# An antibody Fv against a Flavobacteriales DUF177 protein

A phenylalanine marked this site, sitting on a helix beside a glutamine and one turn from a glutamate, with an acidic loop nearby. The target was a DUF177 domain-containing protein from unclassified Flavobacteriales, possibly a single domain of it. All structures and changes in binding described here came from computation, not experiment.

Target sequence: MYSLKLNKENFNKKIKFEISDEFFETYTFDRFENAKLQISLFLERKGVSSNYLLKFKLEGILIDIACDICGDNLDFKINNETEFIVKESTKINNSDDEIIFIDPKQKVIELNQFFYELIYISIPQRITHETSKSECNIEMLRLIEKYKENKKIDTSSWDKLKELKID

Starting Fv: VH: QVQLVQSGAEVKKPGASVKVSCKASGYISRFYDLHWVRQAPGQRLEWMGWIMLYYGETRYSQKFQDRVTITRDTSTTTAYMELSSLRSEDTAVYYCALANAVYSESGLAIWGQGTMVTVSS VL: DIVMTQSPDSLAVSLGERATINCKSSQSLLDKNVDLSRLAWYQQKPGQPPNLLIYWASYRYSGVPDRFSGSGSGTDFTLTISSLQAEDVAVYYCHQYYSPPETFGGGTKVEIK

Predicted complex (target, then binder):
Amino acid sequence: MYSLKLNKENFNKKIKFEISDEFFETYTFDRFENAKLQISLFLERKGVSSNYLLKFKLEGILIDIACDICGDNLDFKINNETEFIVKESTKINNSDDEIIFIDPKQKVIELNQFFYELIYISIPQRITHETSKSECNIEMLRLIEKYKENKKIDTSSWDKLKELKID
Amino acid sequence: QVQLVQSGAEVKKPGASVKVSCKASGYISRFYDLHWVRQAPGQRLEWMGWIMLYYGETRYSQKFQDRVTITRDTSTTTAYMELSSLRSEDTAVYYCALANAVYSESGLAIWGQGTMVTVSS
Amino acid sequence: DIVMTQSPDSLAVSLGERATINCKSSQSLLDKNVDLSRLAWYQQKPGQPPNLLIYWASYRYSGVPDRFSGSGSGTDFTLTISSLQAEDVAVYYCHQYYSPPETFGGGTKVEIK
């Protein structure tokens, strides 16, 4: 369970979160079984009071992922950044997904869903040895080319990675 | 304001399954989780599990893990809870409820009206 | 599983007097990141779903009268109704959302004496 209080102690400094095994027990990802991930958080006040800029940076490695071309395993370095405008409000405004509203009484933001989303969108649709600066198994490439009418790559895990669609 | 409307009461025999629906009206942001909670007559509330409405990820109470399936239909903004292998002790009112996973006013703020499920031979 | 124990099971209080309901968890509900306990209180009237009263142990939900207050941290929590009104006759439940499975207390029935 990851959370942050918007107070003086947390402004203008980098706060690091190691993504625990417990998090992956709650939020599953079909593309990998193991990962070593860290998300850094930077909170800054934006302009006049009650507006904040919240910056996330994901860094780490996905371990033992099958190459989408040859099928051999590889380790994939993952990096991504995102940011949100956070606004204190007693009303939840559901019509603007770019602005995050928080309750001004306790000034707490729950982070689990942001971490899930950042990891989710950071896994590319195709992961290959080329994108990981390594080489595919040439024998496996030849085999795949011979049997190109065989079973299509299962994209069921990818249906959860639709970046631009609300389900 | 978001409202949750559940399907009507059901009477089932032991061993059957029941599927309760929970339809959300209005706009539902990607930050809402939908929970299922039941209450047997005269007893405490019992949490069954939740679903991330946008992403479809689920978490179940271990007690129900083998018998419950929570799903959603994004085109109709409707969640479903299916409970299989029904027993007489499954007789209860089944509620759906919403929590905003990001807005720190936590807890189950929005509830459906409840669905009575009666299991009798 | 975290066991939630409420006391008393029932409570009769005169109109305008204080009602006090206790809830104890089998382990700490304190979220150390924010120094707040993941504990909520609900009111439930017959034939109705529960209504959220208190979250984070002490914060009133929107629209809840200020006669309702929550206190406590860690394992010991209290819901107080400072001046009981006729419409406050209900069953009250505590709820932990610290770790799955989320669990509720056994309830406290509040009646007019």

Binder residues carry H: for the heavy chain or L: for the light chain, and target residues have no prefix. Numbering is sequential along each chain and follows no antibody scheme.

## The heavy-chain loops and the target helices

Trial 1 changed H:aspartate 33 to asparagine and H:glutamate 57 to phenylalanine. In the starting design, the aspartate in CDR-H1 only grazed Gln113, while the glutamate in CDR-H2 hydrogen-bonded to Thr28 and Tyr116. The pair came out ahead in the prediction and became the current lead. H:Asn33 hydrogen-bonded to Gln113, and H:Phe57 lay against Tyr27, Thr28 and Tyr116. An amide can both donate and accept hydrogen bonds, and a phenyl ring suits a tyrosine-rich surface, so either could have helped. Both also removed negative charge near an acidic site.

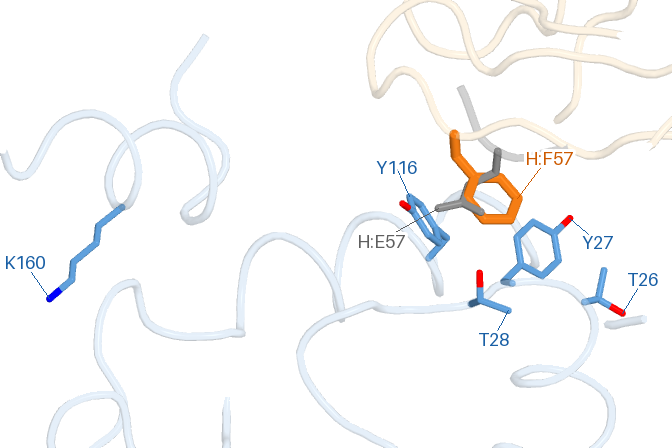
H:glutamate 57 to phenylalanine near Tyr27, Thr28 and Tyr116, with the old side chain in gray, the new one in orange and target residues in blue. The close-ups each come from a single predicted structure, whose polar contacts are dashed; a bond that most other predictions lack is treated as absent in the text.

Trial 2 took H:phenylalanine 57 to tyrosine and H:serine 104 to lysine. The ring rested on the Tyr27 patch, and the CDR-H3 serine hydrogen-bonded to Gln106 and the Asp103 backbone while touching Val108. Binding was predicted to be greatly impaired. H:Tyr57 bonded to the backbone of Thr26 and Thr28 but left Tyr116, and H:Lys104 kept only a contact with Asp103. A long lysine probably could not reproduce the serine's close-range bonds, though the tyrosine may have shared the blame.

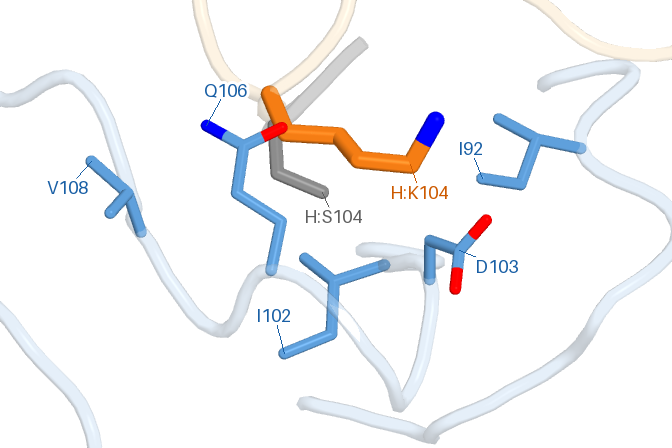
H:serine 104 to lysine near Asp103, Gln106 and Val108.

In trial 3, H:phenylalanine 31 went to alanine and H:serine 104 to asparagine. The phenylalanine had leaned on Phe114, and the serine held its bonds around Gln106. This variant fell far behind in the prediction and could not be placed reliably on the target. Alanine may have left a gap beside Phe114, or asparagine may have crowded the serine's niche.

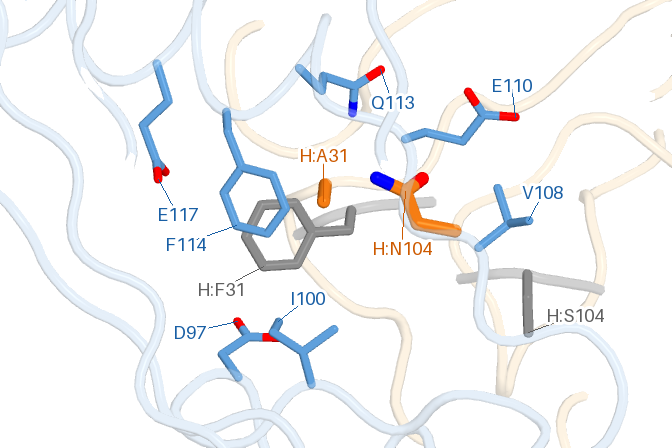
H:serine 104 to asparagine and H:phenylalanine 31 to alanine, overlaid on the earlier pose, with Val108, Gln113 and Phe114.

Trial 4 combined H:arginine 30 to methionine with H:phenylalanine 57 to tryptophan. The arginine touched Asp97 and formed a salt bridge with Glu117, and the phenylalanine covered Tyr27, Thr28 and Tyr116. The prediction put the pair well behind, with an uncertain binding position. Losing a positive charge among carboxylates was a plausible cause, as was the larger indole ring.

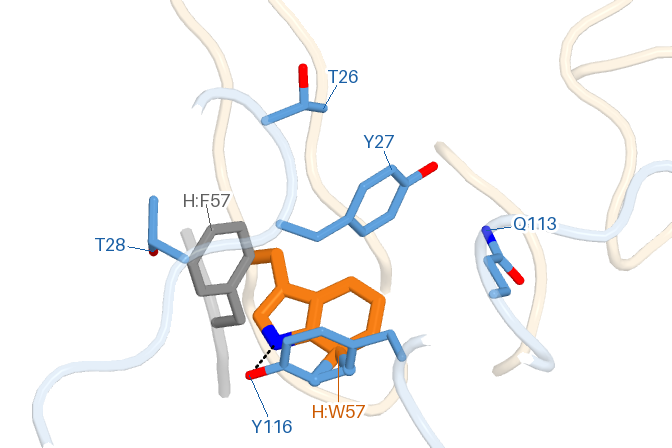
H:phenylalanine 57 to tryptophan near Tyr27, Thr28 and Tyr116.

## The rim, from the acidic loop to the N-terminus

Trial 5 changed H:serine 29 to histidine, H:arginine 59 to tyrosine and L:valine 34 to tryptophan. The serine bonded to Asp97, the arginine to the backbone of Glu25 and Thr26, and the valine nestled against Ser3, Leu4, Lys5 and Val108. Together they were predicted to impair binding severely, and no dependable complex emerged. Tryptophan may have been too large for the valine's place on the strands, but the other substitutions also replaced hydrogen-bonding residues.

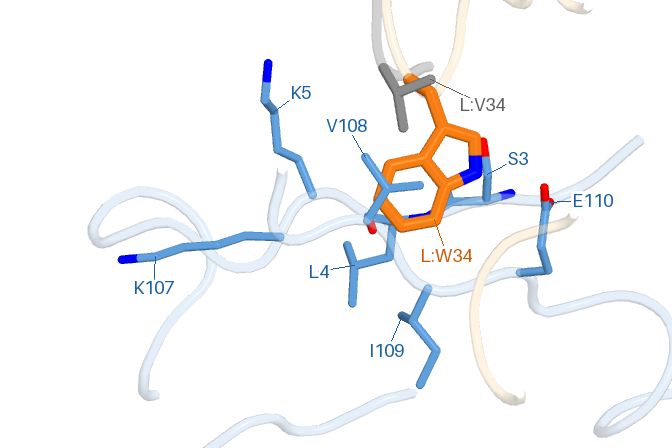
L:valine 34 to tryptophan, overlaid on the earlier pose, with Ser3, Leu4, Lys5 and Val108.

Trial 6 substituted H:tyrosine 27 to asparagine and H:tyrosine 55 to lysine. The first ring ran along Asn94, Ser95 and Asp97, bonding to the last. The second lay across Tyr116, Glu117 and Tyr120, bonding to the glutamate. The variant came out behind in the prediction. H:Asn27 merely brushed Asn94, and H:Lys55 scarcely reached the tyrosines and made no salt bridge with Glu117. Lost ring surface was the likely cost.

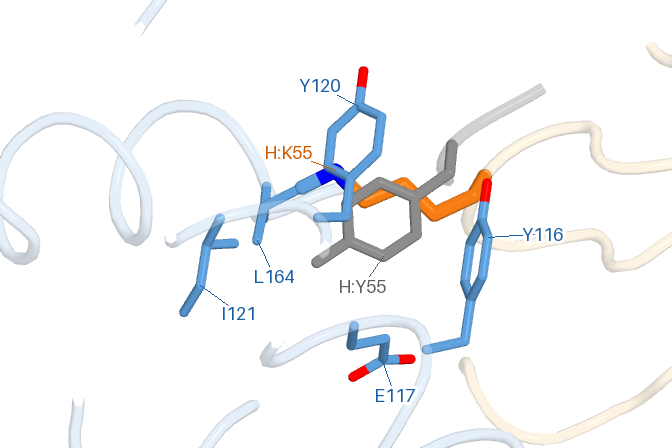
H:tyrosine 55 to lysine near Tyr116, Glu117 and Tyr120.

Trial 7 paired H:tyrosine 32 to lysine with H:glutamate 105 to glycine. The tyrosine touched Asn94, and the glutamate sat near the similarly charged Asp103. Binding was predicted to suffer heavily. H:Lys32 found no lasting partner, H:Gly105 only skimmed Glu110, and H:Ser104 slipped off Val108. Any relief from repulsion was apparently outweighed, perhaps by the lost ring or a looser CDR-H3.

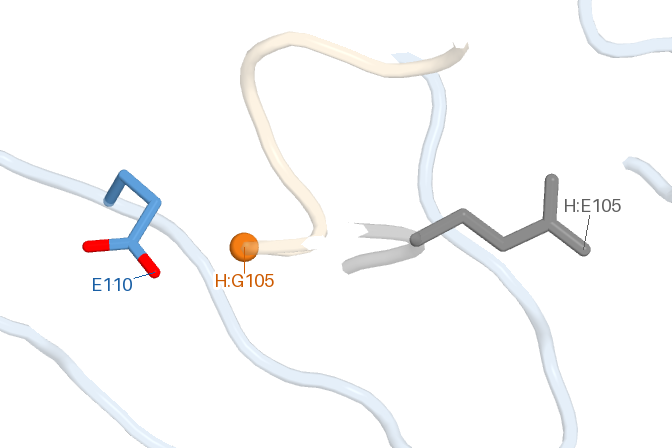
H:glutamate 105 to glycine near Glu110, with the old binder overlaid on the new pose.

For trial 8, H:methionine 52 went to leucine and L:asparagine 33 to aspartate. The methionine fitted among Tyr27, Gln113 and Tyr116, and the asparagine bonded to the Met1 backbone. The prediction left this variant far behind, without a settled pose. Branched leucine might have fitted less well than flexible methionine, or the added negative charge might have been unwelcome.

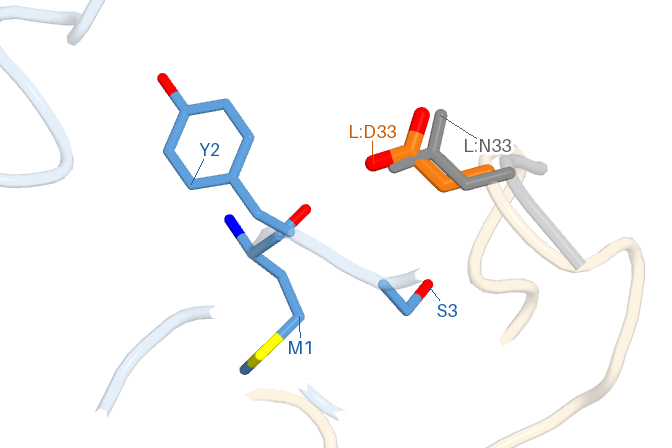
L:asparagine 33 to aspartate, overlaid on the earlier pose, with Met1, Tyr2 and Ser3.

Trial 9 changed H:glutamate 105 to arginine and L:arginine 38 to histidine. The glutamate lay close to Asp103, and the arginine formed a salt bridge with Glu110. A large impairment of binding was predicted. H:Arg105 did not pair with Asp103 and hardly met Glu110, while L:His38 hydrogen-bonded to Glu110. H:Ser104 lost Val108 and its bond to the Asp103 backbone, so a disturbed CDR-H3 may have mattered more than charge.

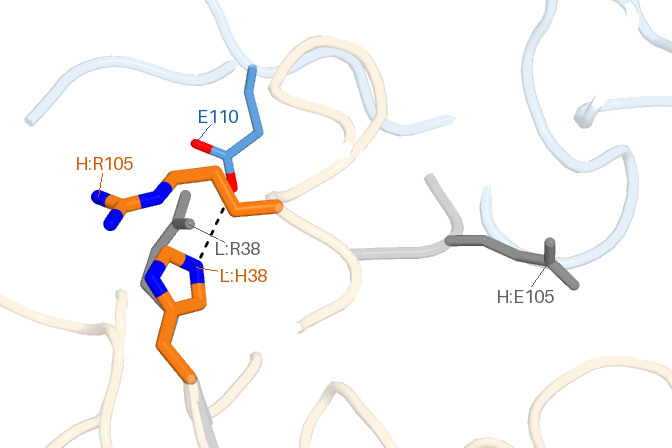
H:glutamate 105 to arginine and L:arginine 38 to histidine near Glu110, with the old binder overlaid on the new pose.

Trial 10 took H:tyrosine 55 to asparagine and L:aspartate 31 to leucine. The tyrosine spanned Tyr116, Glu117 and Tyr120, and the aspartate bonded to Ser3. The pair ended far behind in the prediction, its placement in doubt. As in trial 6, removing the ring from the helix was a likely cost, although leucine also could not make the bond to Ser3.

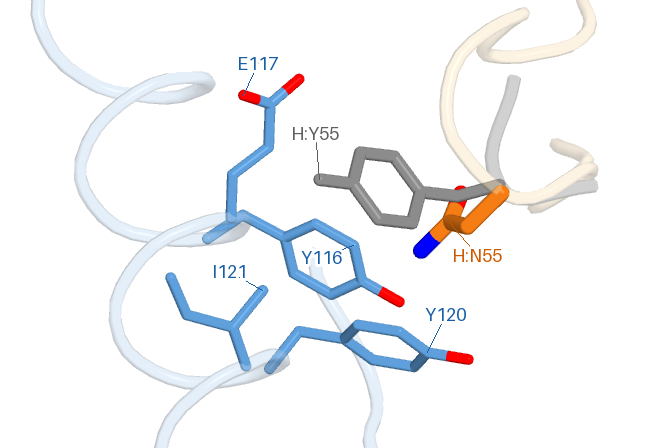
H:tyrosine 55 to asparagine near Tyr116, Glu117 and Tyr120.

## CDR-H3, CDR-H1 and the surface around Phe114

Trial 11 changed H:asparagine 33 to serine, H:valine 102 to glycine and H:serine 106 to threonine. The asparagine bonded to Gln113, the valine touched Ile109 and Phe114 while pairing backbones with Glu110, and the serine had no regular partner. Binding was predicted to be much impaired, and the complex was poorly defined. Glycine probably removed a hydrophobic anchor, and serine may have been too short for Gln113.

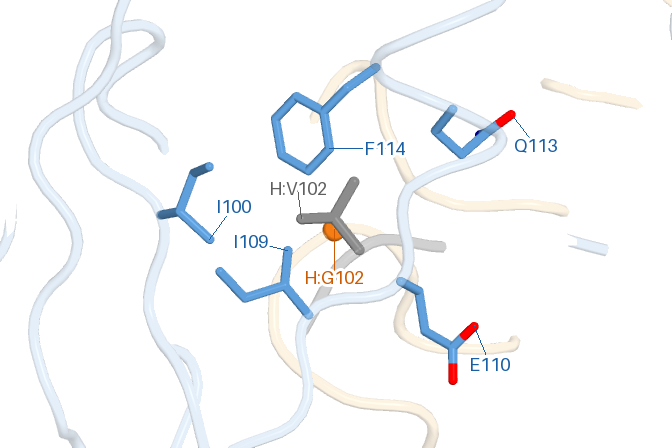
H:valine 102 to glycine near Ile109, Glu110 and Phe114.

In trial 12, H:serine 29 went to tyrosine and H:glutamate 105 to tyrosine. The serine had bonded to Asp97, and the glutamate had neighbored Asp103. The prediction placed the variant behind the current lead. H:Tyr29 bonded to the Ile99 backbone and H:Tyr105 rested on Glu110, but H:Arg30 lost its packing against Glu117 and H:Tyr55 left Tyr120. The added bulk may have shifted the binder along the helix.

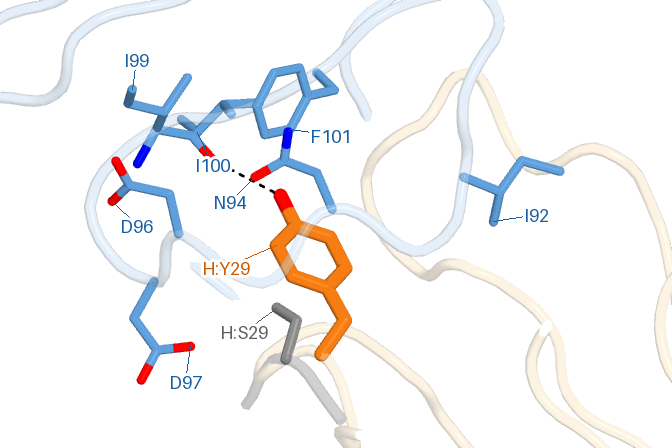
H:serine 29 to tyrosine near Asp97 and Ile99.

Trial 13 combined H:tyrosine 103 to threonine with L:tyrosine 97 to asparagine. The heavy-chain ring touched Ile92, Ile100 and Phe101 and bonded to the Asn93 backbone, whereas the CDR-L3 ring made no consistent contact. The pair was predicted to improve binding and became the current lead. H:Thr103 touched Ile102 and bonded to Gln106 through its backbone, and L:Asn97 grazed Met1. H:Glu105 drew away from Asp103, but H:Ser104 lost contacts. These changes did not clearly explain the gain, though smaller residues may have let the loops settle.

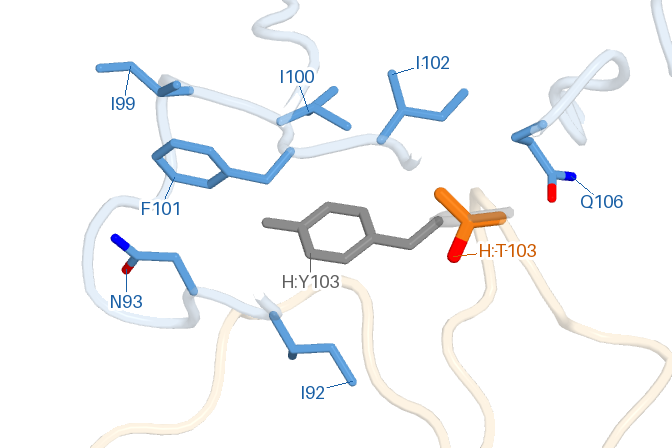
H:tyrosine 103 to threonine near Ile92, Ile100, Phe101, Ile102 and Gln106.

Trial 14 changed H:phenylalanine 31 to histidine, H:alanine 99 to lysine and H:glycine 107 to threonine. The phenylalanine now sat among Phe84, Ile100 and Phe114, and the two CDR-H3 residues stood clear of the target. The variant came out ahead in the prediction, and all three substitutions were carried forward. H:His31 kept the ring contacts and added hydrogen bonds to Glu117 and the Asp97 backbone, although H:Tyr55 gave up its bond to Glu117. A polar ring seemed suited to a hydrophobic pocket with an acidic edge. H:Lys99 and H:Thr107 still had no stable contacts but could have helped through charge or loop shape.

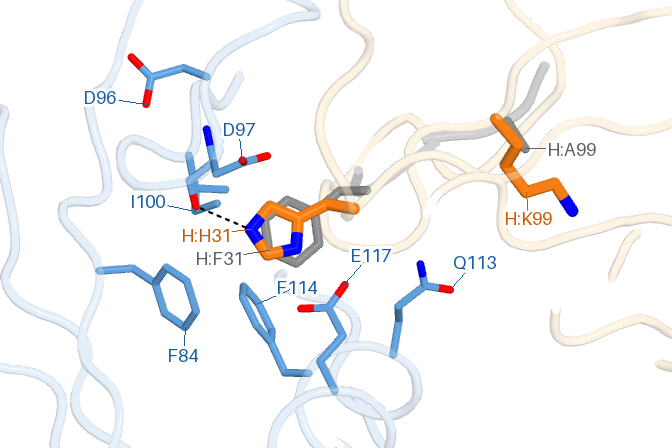
H:phenylalanine 31 to histidine and H:alanine 99 to lysine, with Phe84, Asp97, Ile100, Phe114 and Glu117.

## Glu110 and its neighbors on either side

Trial 15 took L:arginine 38 to lysine and L:tyrosine 59 to serine. The arginine touched Met1 and paired with Glu110, and the tyrosine lay on Gln106. The variant came out about level in the prediction and was not kept. L:Lys38 preserved the salt bridge and L:Ser59 hydrogen-bonded to Gln106, so similar contacts apparently replaced the old ones.

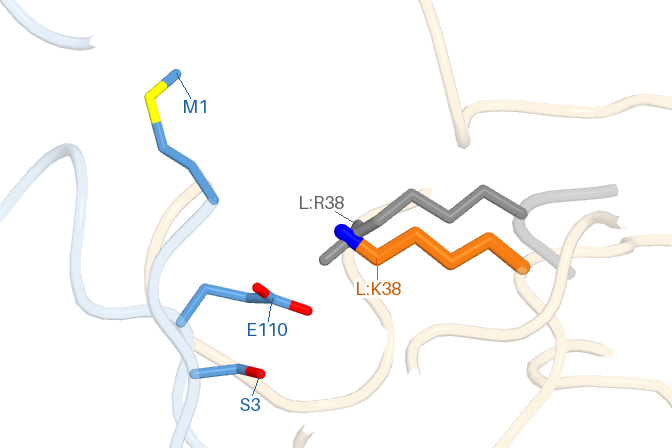
L:arginine 38 to lysine near Met1, Ser3 and Glu110.

Trial 16 changed L:asparagine 33 to serine and L:arginine 38 to glutamate, at residues that bonded to the Met1 backbone and to Glu110 respectively. Predicted binding was essentially unchanged, and the current lead stood. L:Ser33 only brushed Ser3, and L:Glu38 put a like charge beside Glu110. The salt bridge therefore seemed to contribute little, which cast suspicion on H:Arg105 in trial 9.

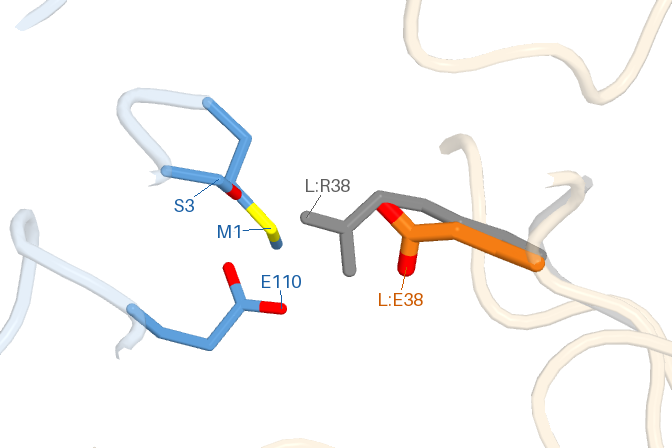
L:arginine 38 to glutamate near Met1, Ser3 and Glu110.

Trial 17 changed H:histidine 31 to phenylalanine, H:asparagine 33 to serine and H:valine 102 to glycine. The histidine bonded to Asp97 and Glu117 from its pocket, the asparagine bonded to Gln113, and the valine touched Ile100, Gln113 and Phe114 while pairing backbones with Glu110. The prediction put this variant far behind. H:Phe31 kept the packing without the histidine's bonds, H:Ser33 hardly reached Gln113, and H:Gly102 paired with the Phe101 backbone instead. Earlier leads had tolerated H:Phe31, so the substitutions shared with trial 11 were the likelier cause, though neither was tested alone.

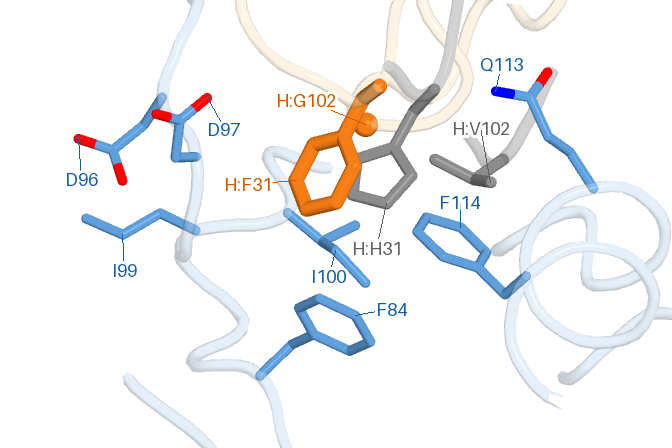
H:histidine 31 to phenylalanine and H:valine 102 to glycine near Phe84, Asp97, Ile100, Gln113 and Phe114.

## The whole interface

The best design came from trial 14 and carried H:His31, H:Asn33, H:Phe57, H:Lys99, H:Thr103, H:Thr107 and L:Asn97. It came out far ahead of the start in the prediction, with a confidently modelled interface.

Final Fv: VH: QVQLVQSGAEVKKPGASVKVSCKASGYISRHYNLHWVRQAPGQRLEWMGWIMLYYGFTRYSQKFQDRVTITRDTSTTTAYMELSSLRSEDTAVYYCALKNAVTSESTLAIWGQGTMVTVSS VL: DIVMTQSPDSLAVSLGERATINCKSSQSLLDKNVDLSRLAWYQQKPGQPPNLLIYWASYRYSGVPDRFSGSGSGTDFTLTISSLQAEDVAVYYCHQNYSPPETFGGGTKVEIK

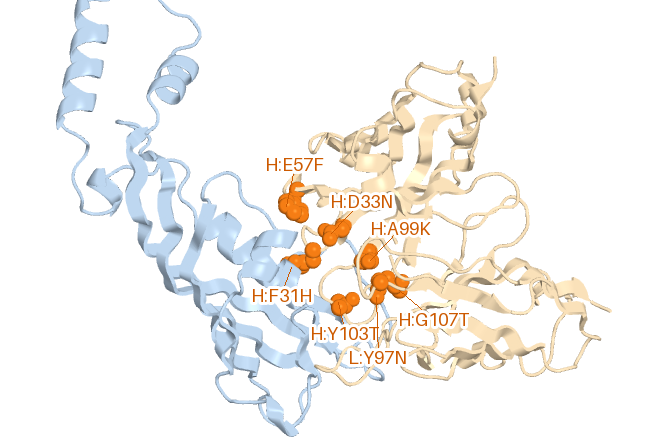
The whole final complex, with the target in pale blue, the binder in pale orange and side chains that differ from the start as orange spheres.

Because substitutions always came in groups, preferences at single positions remained inferences. Around Phe114, the predictions favored a ring at H:31, particularly histidine, a hydrophobic valine at H:102 and an asparagine at H:33 facing Gln113. The patch of Tyr27, Tyr116 and Tyr120 suited H:Met52, H:Tyr55 and H:Phe57. The acidic loop was best met by H:Tyr27, a small hydroxyl at H:29 and a positive charge at H:30. Near Gln106 and Val108, small polar residues were favored at H:103 and H:104.

The predictions went against variants that stripped rings from H:27, H:31, H:32 or H:55, put glycine at H:102, or enlarged H:29, H:104 or L:34. Every variant replacing H:Glu105 also fell behind, despite its acidic neighbor. L:38 and L:59 appeared permissive, and the predictions favored preserving the heavy chain's close fit over matching charges at the rim.